# Nanobody design against a Rhodobacterales HMA domain

An exposed isoleucine on a β-strand lay in the middle of the site on this target, an HMA domain-containing protein from Rhodobacterales. The binder was a 125-residue nanobody, numbered sequentially along its chain. All structures and outcomes came from computational prediction, and none was tested experimentally.

Target: MKTLMIFSVPKMTCGHCISAIEKGIKAKGPSAVIATDLDLYLVTVQSTLEQAAVRQTIVDAGYDASVA

Starting nanobody: QVQLQESGGGLVQAGGSLRLSCAASGHTSSILAMGWFRQAPGKEREFVGAIVTSNGLTSYADSVKDRFTISRDNAKNTVYLEMNNLKPEDTAVYYCAANDYPTSNVEVEEEYNYWGQGTQVTVSS

In silico complex, binder last:
Amino acid sequence: MKTLMIFSVPKMTCGHCISAIEKGIKAKGPSAVIATDLDLYLVTVQSTLEQAAVRQTIVDAGYDASVA
Amino acid sequence: QVQLQESGGGLVQAGGSLRLSCAASGHTSSILAMGWFRQAPGKEREFVGAIVTSNGLTSYADSVKDRFTISRDNAKNTVYLEMNNLKPEDTAVYYCAANDYPTSNVEVEEEYNYWGQGTQVTVSS
Repeated sequence: MKTLMIFSVPKMTCGHCISAIEKGIKAKGPSAVIATDLDLYLVTVQSTLEQAAVRQTIVDAGYDASVA
Repeated sequence: QVQLQESGGGLVQAGGSLRLSCAASGHTSSILAMGWFRQAPGKEREFVGAIVTSNGLTSYADSVKDRFTISRDNAKNTVYLEMNNLKPEDTAVYYCAANDYPTSNVEVEEEYNYWGQGTQVTVSS
């Protein structure tokens, strides 16, 4: 039961940011698929984790994250 | 804004194949996800599948996962739904949908703010 989520992460500007976010999400949901877009400041996550948990993980990595 | 136009619907025998197209026009660069939904007579509209435009990741309803494929032609701003091994229960009006904002779940029809008018697919037994 995976859901596909799209987050806006406006302060995600570099590869270090991407690695931190990916590590955080994978630690909680090892089967997650994560894609990032540095031009649009988007993080796409396909996971069994709930949206709130994924958002909090990105926040814990140091970056604000939102869905509309 | 964004306009969506479906095409490719029709009558097909069970076991057959059909490809639907959804052409997007207008502010298409703002689209983050495009999805397919369907509504059979007397039933609620249901999720079929979706694609995220920036990276090509897809999601499918369990009932179609091994039979349907979504692809996108970025140059034409067109999304396709390739339907194989069609069954009578796939008979429905198929709607294309798009959104232009982040979403917690691409399977939820309320997360889509642009919709086509639908194309009829009829699968005869």

At the start, the nanobody's CDR3 ran along that strand, with backbone hydrogen bonds from T103 to target I6 and from V106 to target L4. CDR1 and CDR2 covered the adjoining face of the sheet. Each candidate was built on the running best and compared with it. Changes always refer to nanobody residues.

1. L32F in CDR1 was predicted to destabilize the complex greatly. The leucine had rested against target I6 and L42, whereas the variant could not be placed reliably. Phenylalanine is also hydrophobic, but its broad, rigid ring may not have fitted the space.

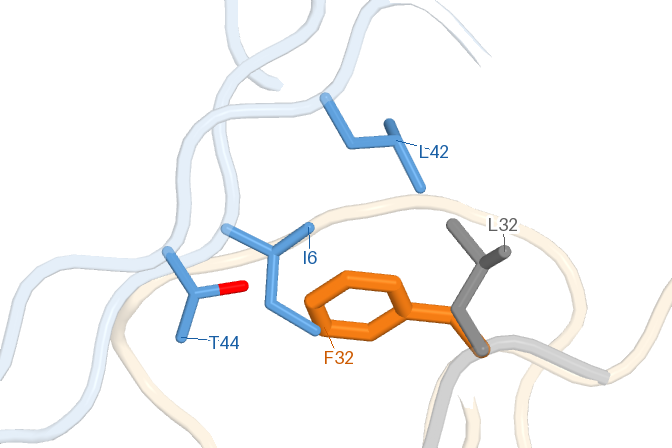
L32F overlaid on the earlier pose near target I6, L42 and T44, with the old side chain gray, the new one orange and target residues blue. Dashes in these pictures mark polar contacts in a single prediction; some don't hold up in repeat predictions, and the text doesn't count them.

2. L32F/Y101F/P102L also brought a large predicted destabilization, and the binding mode became uncertain. In CDR3, Y101 had touched target A68, while P102 had met F7, S8 and V67 and formed a backbone hydrogen bond with A68. L32F had been damaging alone, so the effect of the CDR3 changes could not be read.

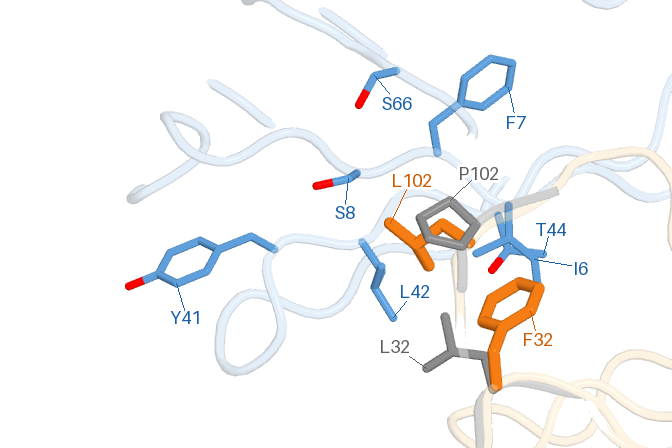
P102L and L32F overlaid on the earlier pose near target I6, F7, S8 and L42.

3. Y101W/P102L/S104Y, all in CDR3, was predicted to leave the complex far less stable. Each side chain grew, including that at 104, where serine had sat against target Q51 and V67. No dependable pose emerged. Losing the proline's constraint on the loop was a possible cause, but no change was isolated.

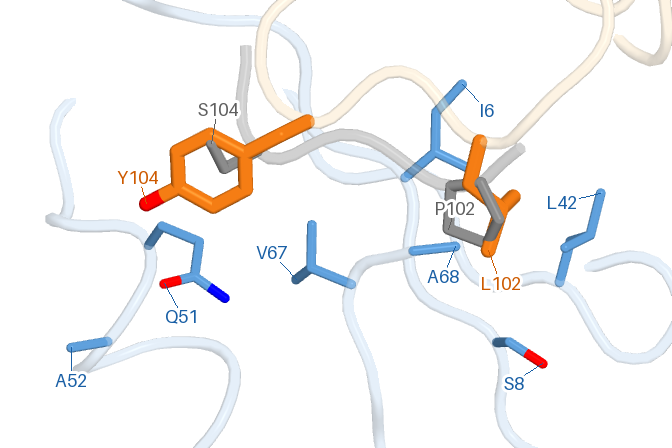
P102L and S104Y near target I6, S8, Q51 and V67.

4. L57I in CDR2 was predicted to stabilize the complex and became the running best. Like the leucine, the isoleucine lay against target L4, V33 and T44, so the contacts did not explain the gain. Branching closer to the backbone may have given a better fit on this largely nonpolar patch.

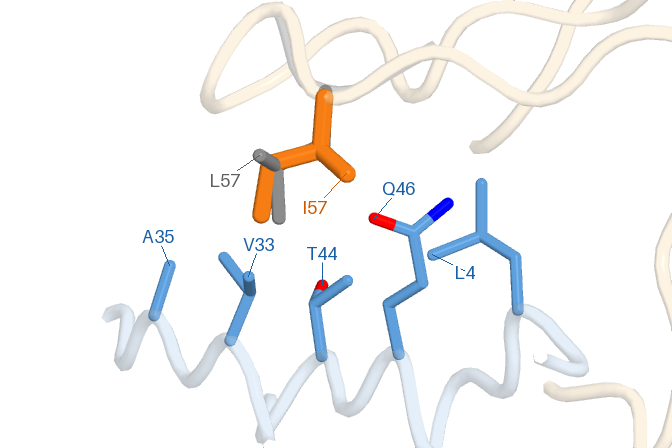
L57I near target L4, V33 and T44.

5. For T103D/V106S in CDR3, the prediction was severe destabilization, with no clear placement of the nanobody. T103 and V106 had paired their backbones with target I6 and L4, respectively, and nestled against the same residues. Threonine and valine favor extended strands, so aspartate and serine may have weakened the pairing as well as the nonpolar contact.

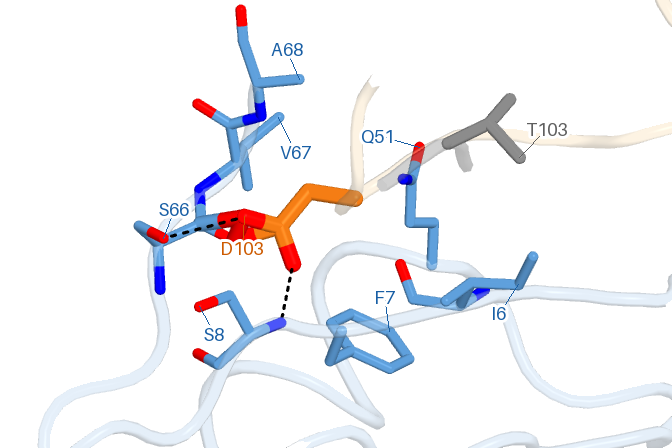
T103D near target I6, F7 and V67.

6. S104W/N113D in CDR3 stabilized the predicted complex and was carried forward. The serine had touched target Q51 and V67, while the tryptophan lay against Q51 alone. Position 113 made no lasting contact before or after. The large indole ring was a plausible source of the gain, since it can bury more surface, but neither change was tested separately.

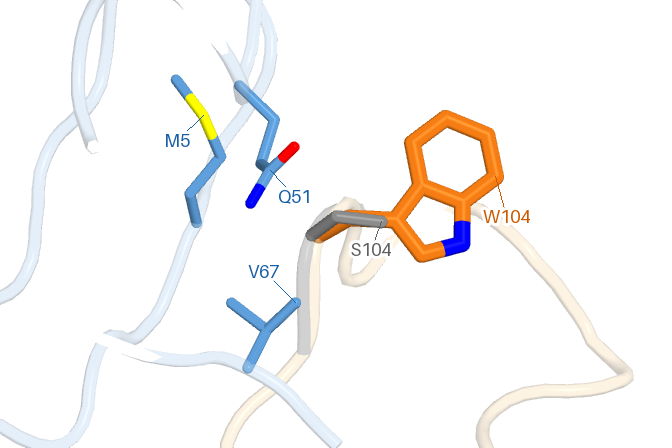
S104W near target M5, Q51 and V67.

7. S54N/E110D was predicted to destabilize the complex sharply. In CDR2, S54 had only grazed target D37, and the longer asparagine formed a hydrogen bond with it. Position 110 in CDR3 stayed clear of the target. Nanobody P102 gained contact with target I6 and W104 with V67, but L32 lost its hold on I6, suggesting that the interface had shifted.

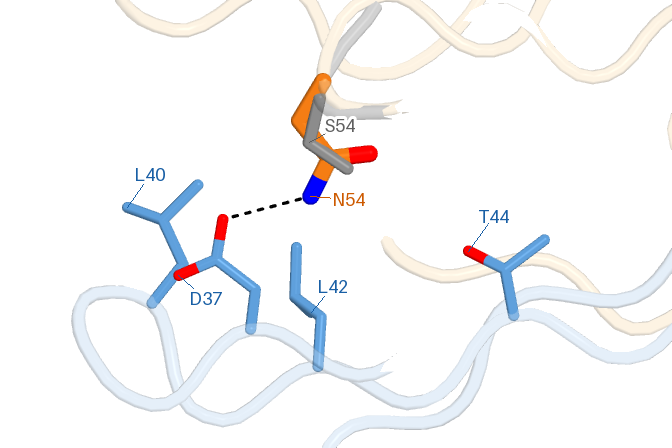
S54N near target D37, L40, L42 and T44.

8. With S54N/V108A, predicted stability fell steeply. S54 had been at the fringe of target D37, and V108 in CDR3 had made no persistent contact. The variant's pose was too uncertain to show what either new side chain did.

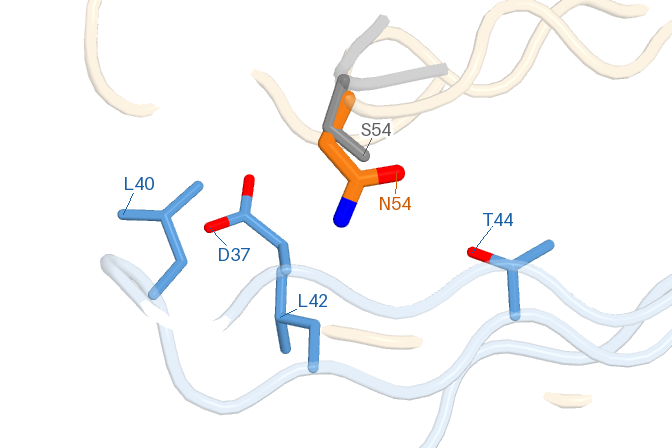
S54N overlaid on the earlier pose near target D37, L40, L42 and T44.

9. S54N alone was predicted to be strongly destabilizing. The contacts shifted as in candidate 7: the asparagine bonded to target D37, nanobody P102 and W104 reached I6 and V67, and L32 left I6. S54N was therefore enough to cause the loss in this background. The new hydrogen bond apparently did not compensate for the rearrangement around I6.

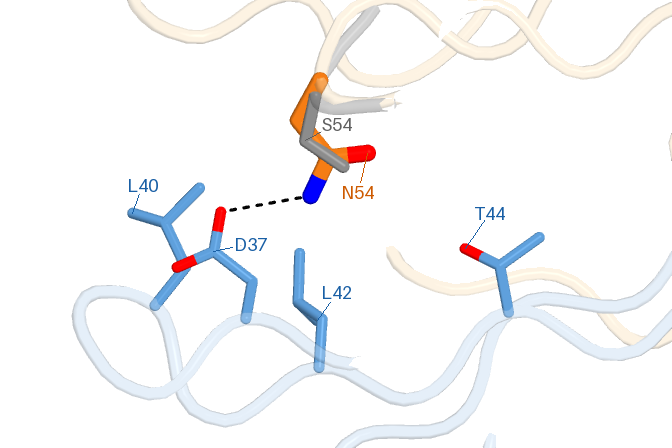
S54N beside target D37, with L40, L42 and T44 nearby.

10. N55P in CDR2 led to a major predicted destabilization and an unresolved binding mode. The asparagine had leaned on target A35 and formed a hydrogen bond with T44. Proline has no polar side chain to replace that bond, and its ring may also have distorted the CDR2 turn.

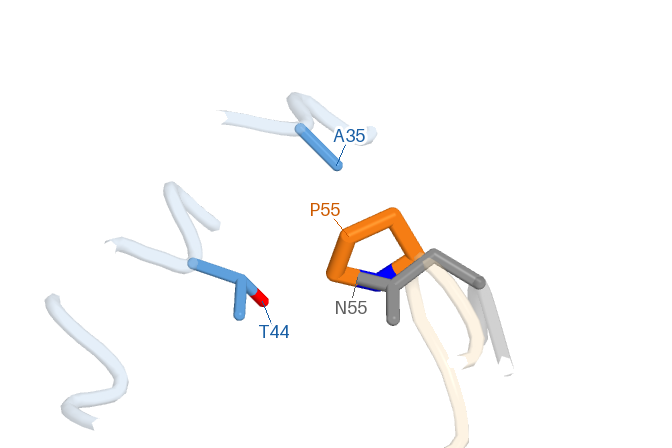
N55P overlaid on the earlier pose near target A35 and T44.

11. T53W in CDR2 was predicted to destabilize the complex. Neither threonine nor tryptophan engaged the target consistently, so the added bulk brought no new interface. Any cost presumably arose within the nanobody.

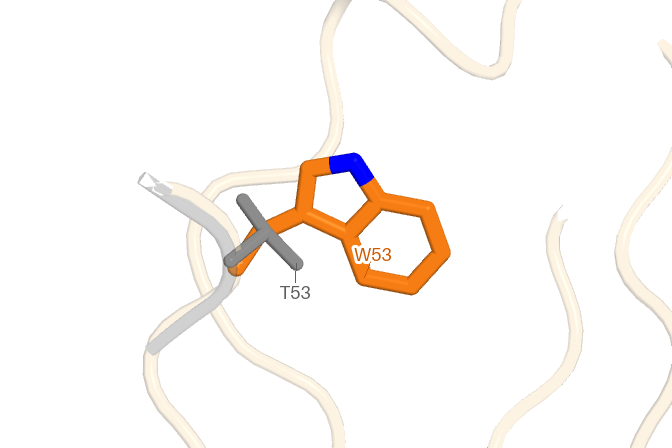
T53W, with no target residue close enough to be drawn.

12. V108A in CDR3 left predicted stability essentially unchanged and was not kept. Neither side chain had steady contact with the target, yet the loop's interactions changed. W104 gained contact with target F7 and R55 and a backbone hydrogen bond to Q51, while T103 stopped pressing against I6. These effects may have offset each other.

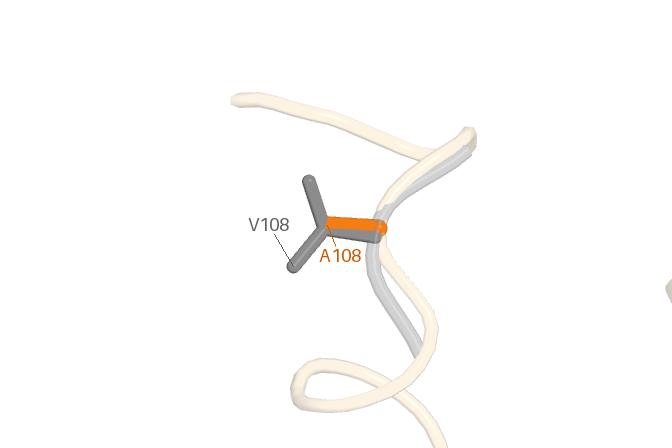
V108A, with no target residue within drawing range.

13. M34R/S54N/E110D was predicted to destabilize the complex heavily, and no trustworthy pose was found. M34 in CDR1 and E110 had been off the interface, with S54 just reaching target D37. Position 34 usually points into a nanobody's core, where arginine would be costly, but the other changes had already fared badly without it.

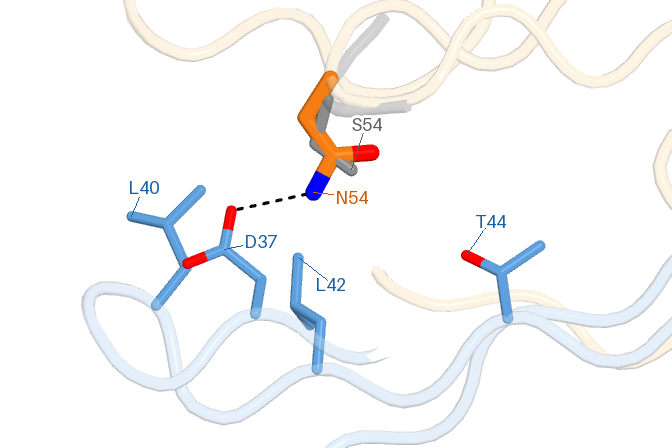
S54N near target D37, L40, L42 and T44.

14. E110D alone made the predicted complex less stable. It kept the negative charge while shortening this CDR3 side chain, and neither form held a contact with the target. The interface offered no explanation.

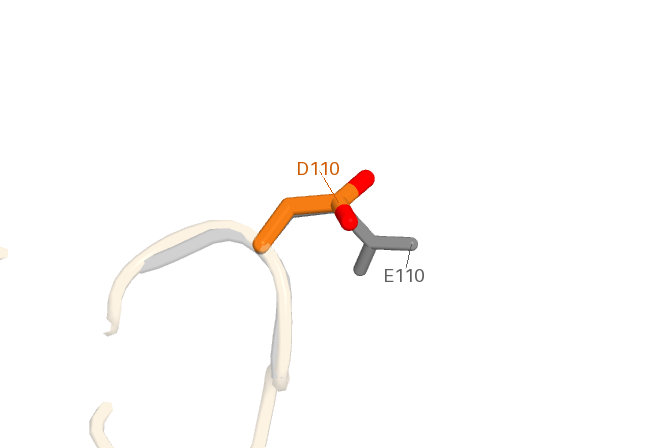
E110D, with no target residue near enough to be shown.

15. S54N/Y101R/V108A was predicted to stabilize the complex greatly and became the running best. N54 bonded to target D37, this time with nanobody L32 still on I6. R101 gave up the tyrosine's contact with target A68, and position 108 remained off the interface. P102 lost target S8 and its backbone bond to A68, and V52 lost T44, but W104 spread onto M5, F7 and R55. This candidate differed from candidate 8 only by Y101R, which was thus decisive in this combination. Releasing the target's C-terminus may have let CDR3 seat the tryptophan more deeply.

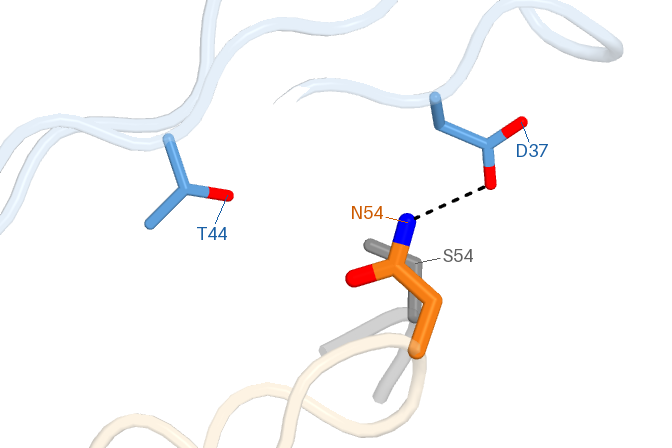
S54N near target D37 and T44.

16. N54Y in CDR2 was predicted to destabilize the complex. The asparagine's hydrogen bond to target D37 gave way to tyrosine contacts with D37, L40 and L42, along with hydrogen bonds to T44, including its backbone. The broader contact did not help, perhaps because the ring covered the D37 carboxylate without providing a polar partner.

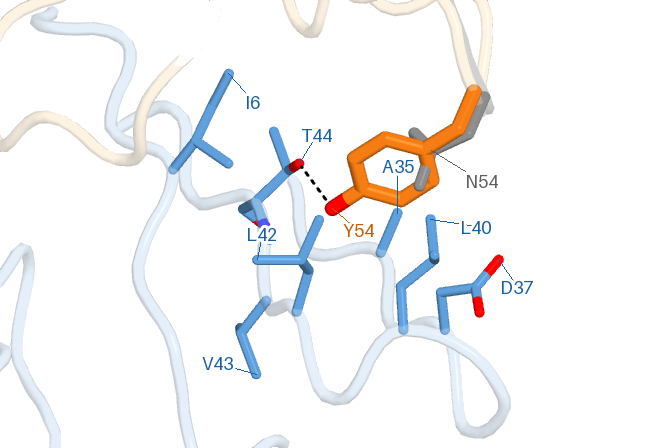
N54Y near target D37, L40, L42 and T44.

17. P102S in CDR3 caused a large drop in predicted stability. The proline had rested on target V67, and the serine variant had no well-defined pose. Serine is polar and more flexible, so it probably lost both that contact and the constraint leading into the strand pairing at T103.

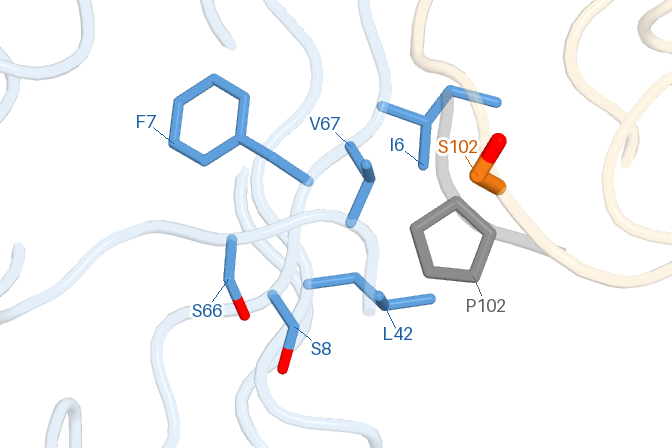
P102S overlaid on the earlier pose near target I6, F7, S8 and V67.

18. Strong destabilization was also predicted for L32F/S59R/P102W. L32 had met target I6 and L42, S59 in CDR2 had met L4, and P102 had met V67. With larger side chains at all these positions, the nanobody could not be positioned with confidence. L32F and loss of the proline had each been harmful alone, so the effect of S59R remained unknown.

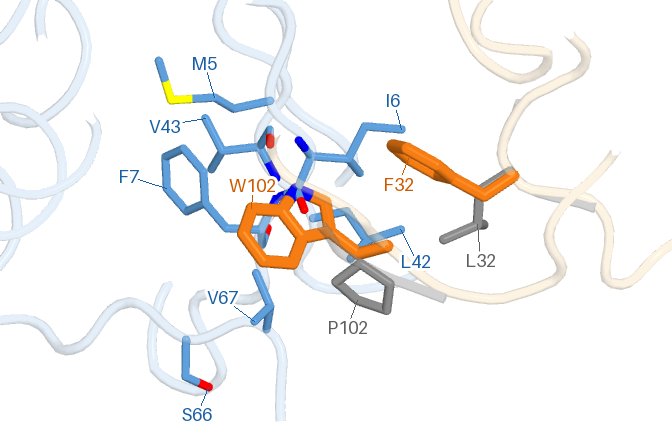
P102W and L32F overlaid on the earlier pose near target I6, F7, L42 and V67.

19. I57W in CDR2 was predicted to destabilize the complex severely. The isoleucine had fitted against target V33 and T44, while the tryptophan variant lacked a convincing pose. Since leucine and isoleucine had both been accommodated, the indole was probably too large for this patch.

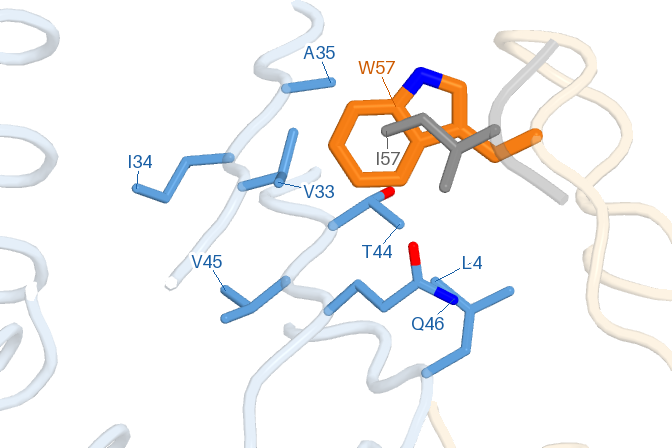
I57W near target L4, V33, T44 and Q46.

The best design overall was candidate 15, carrying S54N/L57I/Y101R/S104W/V108A/N113D. Its interface was modelled with confidence, and its complex was predicted to be far more stable than the starting one.

Final nanobody: QVQLQESGGGLVQAGGSLRLSCAASGHTSSILAMGWFRQAPGKEREFVGAIVTNNGITSYADSVKDRFTISRDNAKNTVYLEMNNLKPEDTAVYYCAANDRPTWNVEAEEEYDYWGQGTQVTVSS

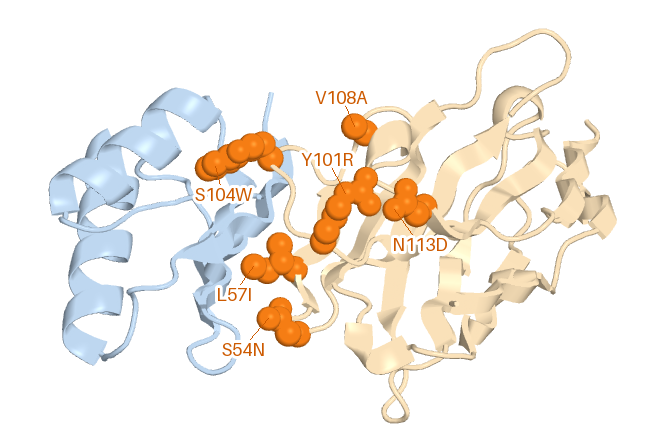
The final complex, with the target pale blue, the nanobody pale orange and the side chains that differ from the start as orange spheres.

## What the predictions favored

The predictions favored a CDR3 paired along the target's L4–I6 strand, with strand-forming T103 and V106 preceded by a rigid P102 against target V67. In the final design, nanobody E107 also bonded to the backbone of target L4. Position 104 had room for a large aromatic, and its tryptophan lay among target M5, F7, Q51, R55, A65 and V67.

On the sheet face, compact aliphatic side chains were preferred: L32 on target I6 and L42, and I57 on V33 and T44. V52 also covered target L4 and I6, though it was never varied. Polar contacts came from N55 to target T44, the T58 backbone to Q46, and N54 to D37. N54 was favored only together with R101 and A108.

The predictions argued against aromatics at 32, 53, 54 and 57, proline at 55, replacing P102, shortening E110, and making 103 and 106 more polar together. Extra contacts alone did not ensure a more stable predicted complex, and a change that was harmful alone could still belong in a favorable combination.